A glutamate on a helix of the target, a DUF1492 domain-containing protein, stands out in this binding site: it sits beside a patch of leucine and isoleucine side chains and meets both CDR1 and CDR3 of the starting nanobody. All structures and outcomes described here are computed, and none has been confirmed by experiment.

Target sequence: MSEDKFQENKKFLKRYKPFLRQLKRLEERLYQLDDRIESTHSARITGMPGGGIPRGLNDELGQREELEQRINNLLMESRTIKHEILSTLDHLDNPNQANVLELFFINDMDLYTISENLDYSFRQANRLYKEGILNVIPMS

Starting nanobody: EVQLVESGGGLVQPGRSLTLSCAASGFSIIFADMGWYRQAPGKQRELVAAIFVTQIEYADSVKGRFTISRDNAKNSIYLQMNSLRPEDTALYYCAANYVPTNELYWGQGTQVTVSS

Structure prediction before any mutation:
């Protein structure tokens, strides 16, 4: 019974991590694309006589616009889920449990990093994590 | 390292305009909800304008006079402030909520003074 509630609550809290990981991957793609755009632009400025935008640069700017749209769509989709989780955590009676769960499920920190950041022992952080999950009352 | 650096503040006469800029580093503003806040002496910090993915919000006191915008290529946001009034005098802060981790960042602020 407590194990079933724990797993159900954990499943509820885990709904944001897939979005977080995809957003991080898209941010990396954006950095890589921007590096290519800057290299093309710099080569035009420093090495190319005459004017005009190179053909490859127009294609890369179009790719950037498509990537921005994809990022925006994913951000919009993820907001409801993130809000539900954070609102649920805000209703926890113990603010230390809420803080540990937010760092873990929203900020994607592991418990060792959380314990260091909050000056807890790992055992204390793990207890707050497990007790926090049991105490969650999911709000759909 | 995340930084938000505001610029463009100054002393101006009532009815004139200013443009504030905020340059972000350490993250891409595409991933953030961005905004301008202000704090007058002895008052609480208040929202002036915010820009989300598809939505822009303004404080009632600045609607029609102020315009927030973003330039993703320069990783910057702007606040165009028209028809400035003495009550707009405040320290203006850039803020970012980095959506993936919900981390909140603030700049140091830029002073806007509207006086005759």
């Amino acid at each position: 019974m407590s194990e079933d509630k724990f797993q159900e609550n954990k499943k509820f809290l885990k709904r944001y991590k897939p979005f977080l990981r995809q957003l991080k991957r898209l941010e990396e793609r954006l950095y890589q694309l921007d590096d290519r755009i800057e290299s093309t632009h710099s080569a035009r400025i420093t090495g190319m006589p005459g004017g005009g935008i190179p053909r490859g640069l127009n294609d890369e700017l179009g790719q950037r616009e498509e990537l921005e749209q994809r990022i925006n769509n994913l951000l919009m989709e993820s907001r409801t889920i993130k809000h539900e989780i954070l609102s649920t955590l805000d209703h926890l009676d113990n603010p230390n449990q809420a803080n540990v769960l937010e760092l873990f499920f929203i900020n994607d920190m592991d418990l060792y990093t959380i314990s260091e950041n909050l000056d807890y022992s790992f055992r204390q952080a793990n207890r707050l994590y497990k007790e926090g999950i049991l105490n969650v009352i999911p709000m759909s | 390292e995340v930084q938000l650096v505001e610029s463009g503040g100054g002393l101006v006469q009532p009815g004139r305009s200013l443009t504030l800029s905020c340059a972000a580093s350490g993250f891409s503003i595409i991933f953030a909800d961005m905004g301008w806040y202000r704090q007058a002496p002895g008052k609480q910090r208040e929202l002036v304008a915010a820009i989300f993915v598809t939505q822009i919000e303004y404080a009632d006191s600045v609607k029609g006079r102020f315009t927030i915008s973003r330039d993703n290529a320069k990783n910057s946001i702007y606040l165009q402030m028209n028809s400035l009034r003495p009550e707009d005098t405040a320290l203006y802060y850039c803020a970012a909520n980095y959506v993936p981790t919900n981390e909140l960042y603030w700049g140091q602020g830029t002073q806007v003074t509207v006086s005759s």

Numbering is sequential along each chain and follows no antibody scheme, making that glutamate Glu27. Each trial applies a mutation to the best design so far, called the current lead.

## Trial 1: p.Val99Tyr

Binder Val99, in CDR3, rests against target Leu75, and its backbone hydrogen-bonds to Tyr16 and Lys82. With p.Val99Tyr, the binder likely ranks far below the current lead. No reliable pose emerges, possibly because the aromatic ring is too bulky for this position.

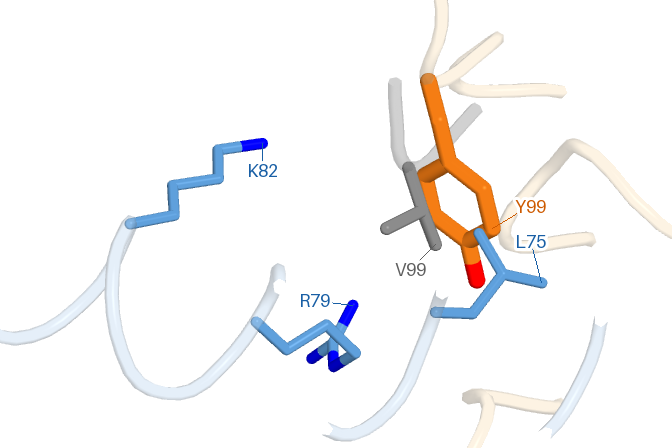
The p.Val99Tyr site, with the old side chain in gray, the new one in orange, and target Leu75, Arg79 and Lys82 in blue. Each close-up shows one of several predicted models, with close polar atoms joined by dashes; the text counts only contacts that most of the models share.

## Trial 2: p.Phe31His

In CDR1, binder Phe31 nestles among target Leu23, Leu26, Glu27 and Ile71. In the p.Phe31His variant, the predicted interaction is greatly weakened. The complex cannot be modelled with confidence, and the smaller, more polar histidine probably suits this mostly hydrophobic patch poorly.

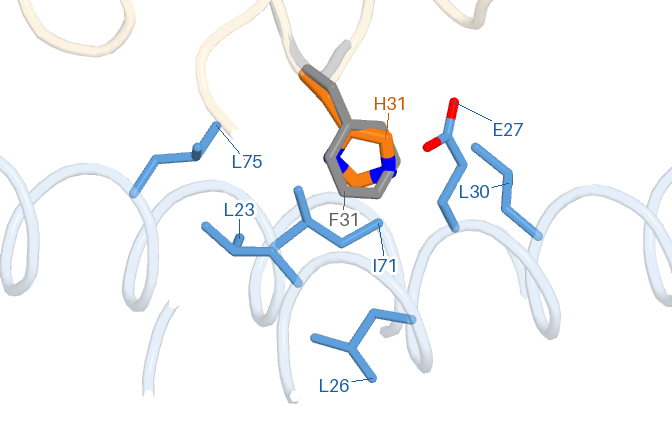
The p.Phe31His variant laid onto the earlier pose, with target Leu23, Leu26, Glu27 and Ile71.

## Trial 3: p.Val99Pro

This mutation puts a rigid ring in place of binder Val99, the partner of target Tyr16, Leu75 and Lys82. With p.Val99Pro, affinity will probably stay about level, and the current lead stands. Proline only grazes target Leu20, and backbone hydrogen bonds to Tyr16, Glu27 and Lys82 disappear. Binder Phe52 settles against target Leu75, Met76 and Arg79, which may compensate.

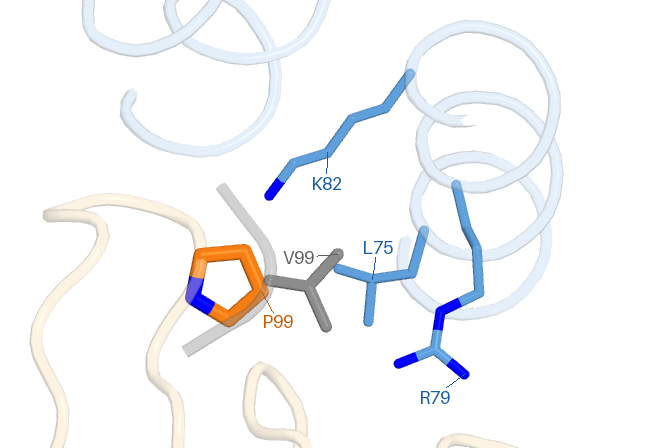
The p.Val99Pro site beside target Leu75, Arg79 and Lys82.

## Trial 4: p.Ile29Val

Binder Ile29 lies in CDR1 but makes no lasting contact with the target. With p.Ile29Val introduced, predicted affinity holds steady, and isoleucine is retained. Valine likewise stays clear of the target, so the missing carbon presumably matters little.

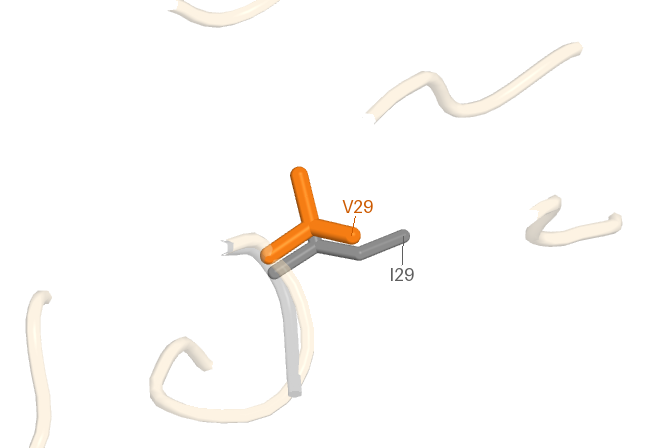
The p.Ile29Val site, with no target residue near enough to draw.

## Trial 5: p.Tyr98Glu

Binder Tyr98, in CDR3, leans on target Glu27 and hydrogen-bonds to it. Compared with the current lead, p.Tyr98Glu is predicted to bind far worse. Its placement is uncertain, but the likely cause is the exchange of an aromatic hydrogen-bond donor for a negative charge that repels Glu27.

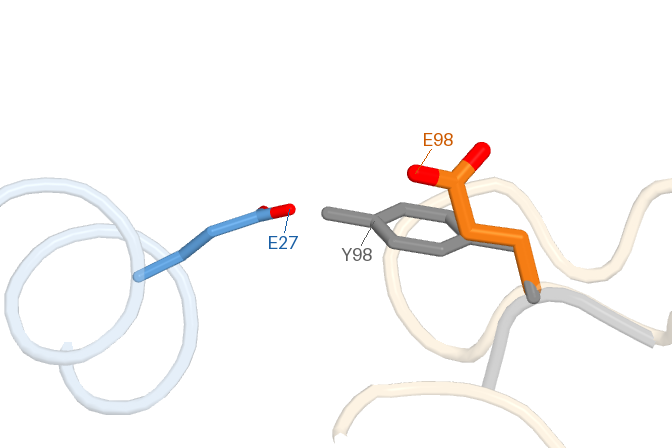
The p.Tyr98Glu variant superimposed on the earlier pose, beside target Glu27.

## Trial 6: p.Ser28Arg

Binder Ser28, in CDR1, engages the target only through a backbone hydrogen bond to Glu27. Under p.Ser28Arg, predicted binding is improved, and the variant becomes the current lead. Arginine keeps that bond, lies along target Glu27, Leu30 and Tyr31, and forms a salt bridge with Asp34. These gains appear to outweigh the nearby positive charge of target Arg64 and the loss of packing between binder Val53 and target Asn72.

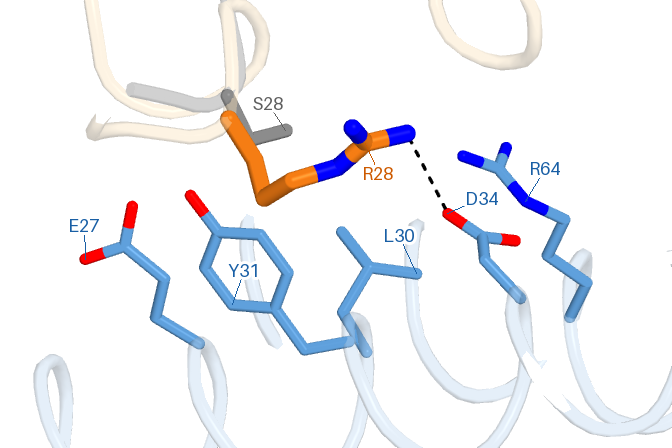
The p.Ser28Arg site with target Glu27, Leu30, Tyr31, Asp34 and Arg64.

## Trial 7: p.Asn102Asp

In the current lead, CDR3 residue Asn102 touches and hydrogen-bonds to target Lys82. With p.Asn102Asp, the binder likely ranks alongside the current lead, which is kept. Aspartate forms a salt bridge with Lys82, and binder Ile30 gains contact with target Asn72. The charge pair may only repay the greater cost of stripping water from a carboxylate.

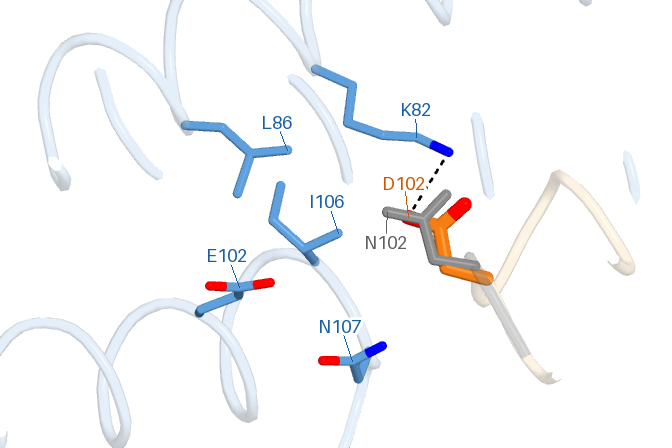
The p.Asn102Asp site with target Lys82, Leu86, Glu102, Ile106 and Asn107.

## Trial 8: p.Tyr98Arg

Here a positive side chain replaces binder Tyr98, which both contacts and hydrogen-bonds to target Glu27. In the p.Tyr98Arg variant, the modelled interaction is weakened. A salt bridge to Glu27 forms, and binder Val53 reaches target Leu75. However, binder Arg28 loses its packing against Glu27, and CDR3 loses backbone hydrogen bonds to target Tyr16 and Lys82. Tyrosine may therefore seat the loop in a way that complementary charge cannot.

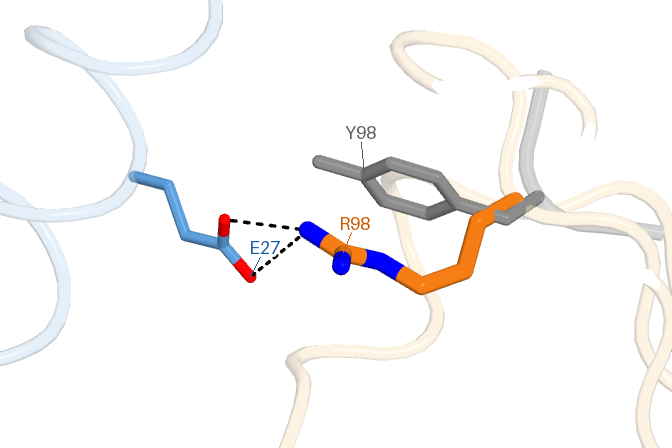
The p.Tyr98Arg site beside target Glu27.

## Trial 9: p.Arg28Val

Binder Arg28 stretches across target Glu27, Leu30 and Tyr31 to pair with Asp34. With p.Arg28Val, affinity will probably decrease. Valine preserves the packing and the backbone bond to Glu27, but the salt bridge goes, as does a backbone hydrogen bond between binder framework Asn72 and target Arg64. Nonpolar contact alone seems unable to replace the charge pair.

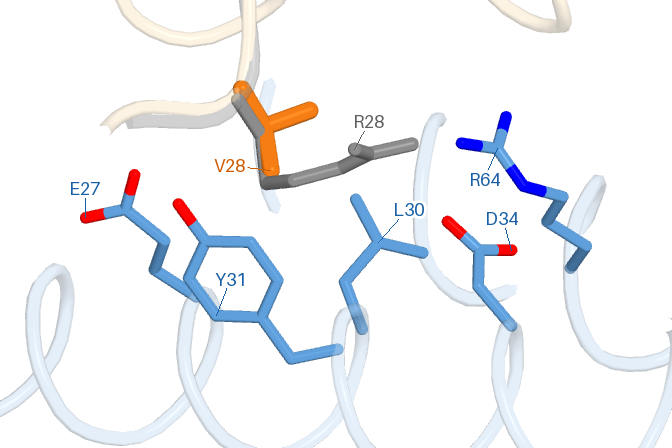
The p.Arg28Val site with target Glu27, Leu30, Tyr31, Asp34 and Arg64.

## Trial 10: p.Arg28Lys

Binder Arg28 pairs with target Asp34 while lying close to the like charge of target Arg64. With p.Arg28Lys introduced, predicted affinity rises, and this variant becomes the current lead. Lysine retains the salt bridge, the backbone bond and the packing against target Leu30 and Tyr31, though not against Glu27. Binder Ile30 also meets target Asn72. The compact amine may fit better near Asp34 and Arg64, but the contacts do not clearly explain the gain.

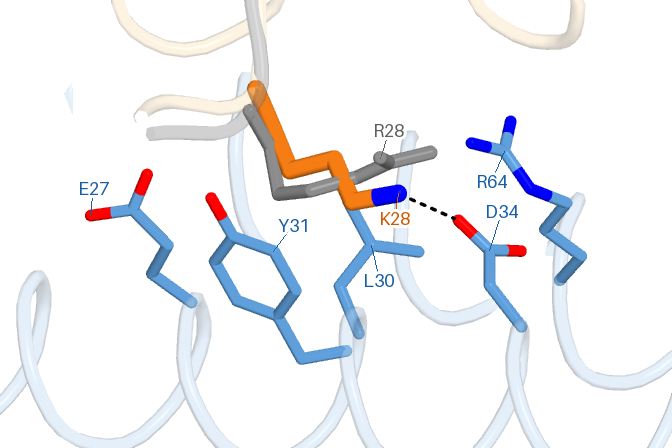
The p.Arg28Lys site with target Glu27, Leu30, Tyr31, Asp34 and Arg64.

## Trial 11: p.Ile30Val

Binder Ile30, in CDR1, sits against target Glu68, Ile71 and Asn72. Relative to the current lead, p.Ile30Val is expected to bind about equally well, and it is not adopted. Valine loses only the contact with target Asn72, while the binder's own Asn72 now touches and hydrogen-bonds to target Glu68. These small changes plausibly cancel.

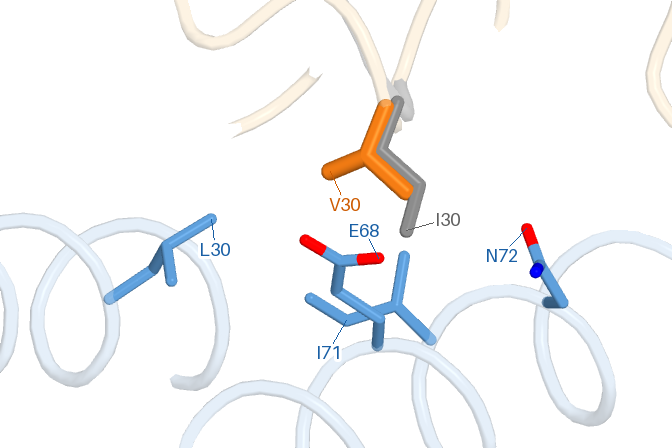
The p.Ile30Val site with target Leu30, Glu68, Ile71 and Asn72.

## Trial 12: p.Asp33Ile

Binder Asp33, in CDR1, forms a salt bridge with target Arg79. Under p.Asp33Ile, computed binding is severely impaired. No dependable arrangement of the chains is found, probably because isoleucine leaves that arginine without its countercharge.

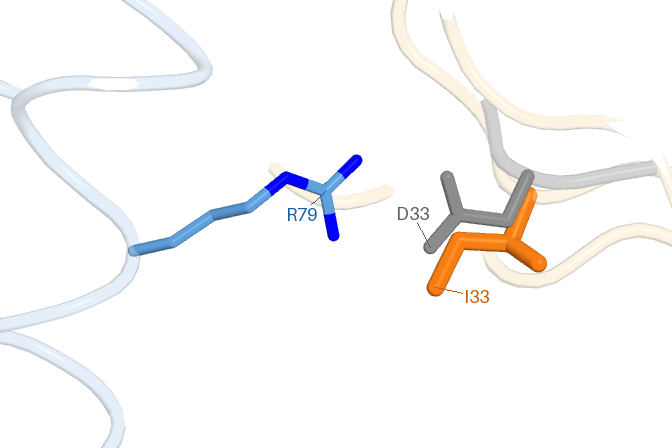
The p.Asp33Ile variant laid onto the earlier pose, beside target Arg79.

## Trial 13: p.Val53Ala

In the current lead, CDR2 residue Val53 only brushes target Asn72, Leu75, Met76 and Arg79. With p.Val53Ala, the binder likely ranks above the current lead, and the mutation is carried forward. Alanine fits against target Asn72, Leu75 and Met76, and binder Phe52 against Leu75, Met76 and Arg79. Binder Phe27, Ile30 and Val99 give up contacts with target Tyr31, Asn72 and Arg79, respectively. The smaller side chain seems to let CDR2 approach the helix more closely.

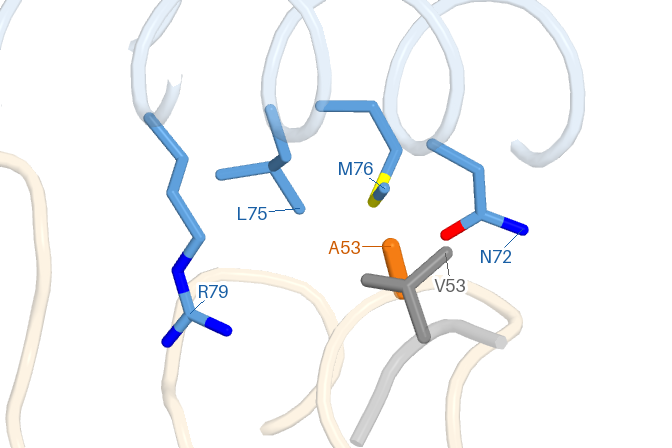
The p.Val53Ala site with target Asn72, Leu75, Met76 and Arg79.

## Trial 14: p.Asp33Glu

This mutation lengthens binder Asp33, the salt-bridge partner of target Arg79. In the p.Asp33Glu variant, the predicted interaction is preserved, and the current lead keeps aspartate. Glutamate makes the same bridge, suggesting that charge matters more here than length.

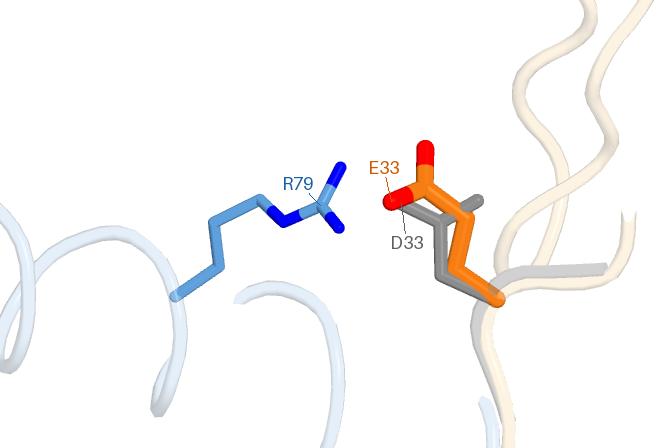
The p.Asp33Glu site beside target Arg79.

## Trial 15: p.Lys28Leu

Binder Lys28 pairs with target Asp34, lies on Leu30 and Tyr31, and bonds to Glu27 through its backbone. With p.Lys28Leu, affinity will probably decrease. Leucine keeps the packing but neither polar interaction, while binder Phe31 parts from target Leu26 and binder Asn72 from target Glu68. As with valine, the missing charge is a likely cause.

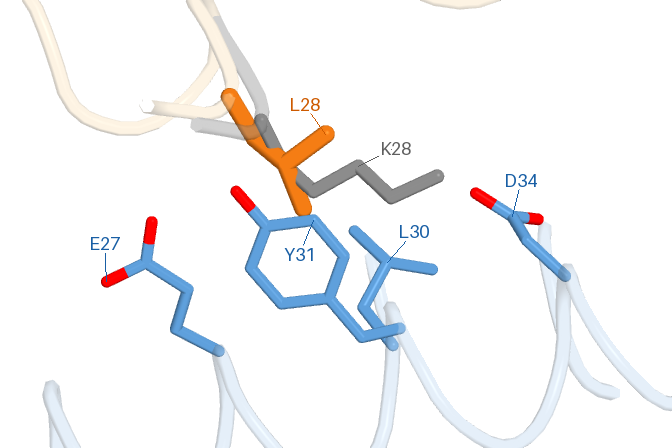
The p.Lys28Leu site with target Glu27, Leu30, Tyr31 and Asp34.

## The resulting interface

The best design overall carries p.Ser28Lys + p.Val53Ala. Its interface is confidently modelled, and it is predicted to bind far better than the starting nanobody.

Final nanobody: EVQLVESGGGLVQPGRSLTLSCAASGFKIIFADMGWYRQAPGKQRELVAAIFATQIEYADSVKGRFTISRDNAKNSIYLQMNSLRPEDTALYYCAANYVPTNELYWGQGTQVTVSS

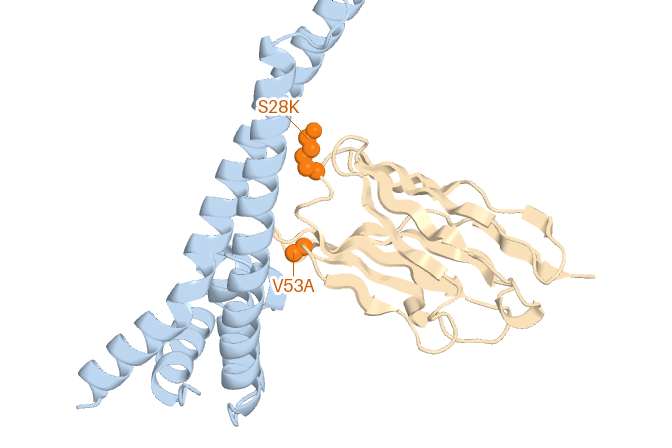
The whole final complex, with the target in pale blue, the binder in pale orange, and the side chains of p.Ser28Lys + p.Val53Ala as orange spheres.

In CDR1, the predictions favor a hydrophobic ring flanked by complementary charges. Binder Phe31 suits the patch formed by target Leu23, Leu26 and Ile71. Binder position 28 does best with a long, positive side chain that reaches target Asp34, lysine ahead of arginine, and position 33 with either acid opposite target Arg79. In CDR2, they favor a small residue at position 53, which appears to bring Phe52 onto target Leu75, Met76 and Arg79. In CDR3, they favor tyrosine at 98, against target Glu27, and a compact residue at 99.

Conservative mutations at binder positions 29, 30 and 102 make little predicted difference. The predictions argue against histidine at 31, aliphatic replacements for the charges at 28 and 33, a bulky ring at 99, and either charge at 98, especially a negative one.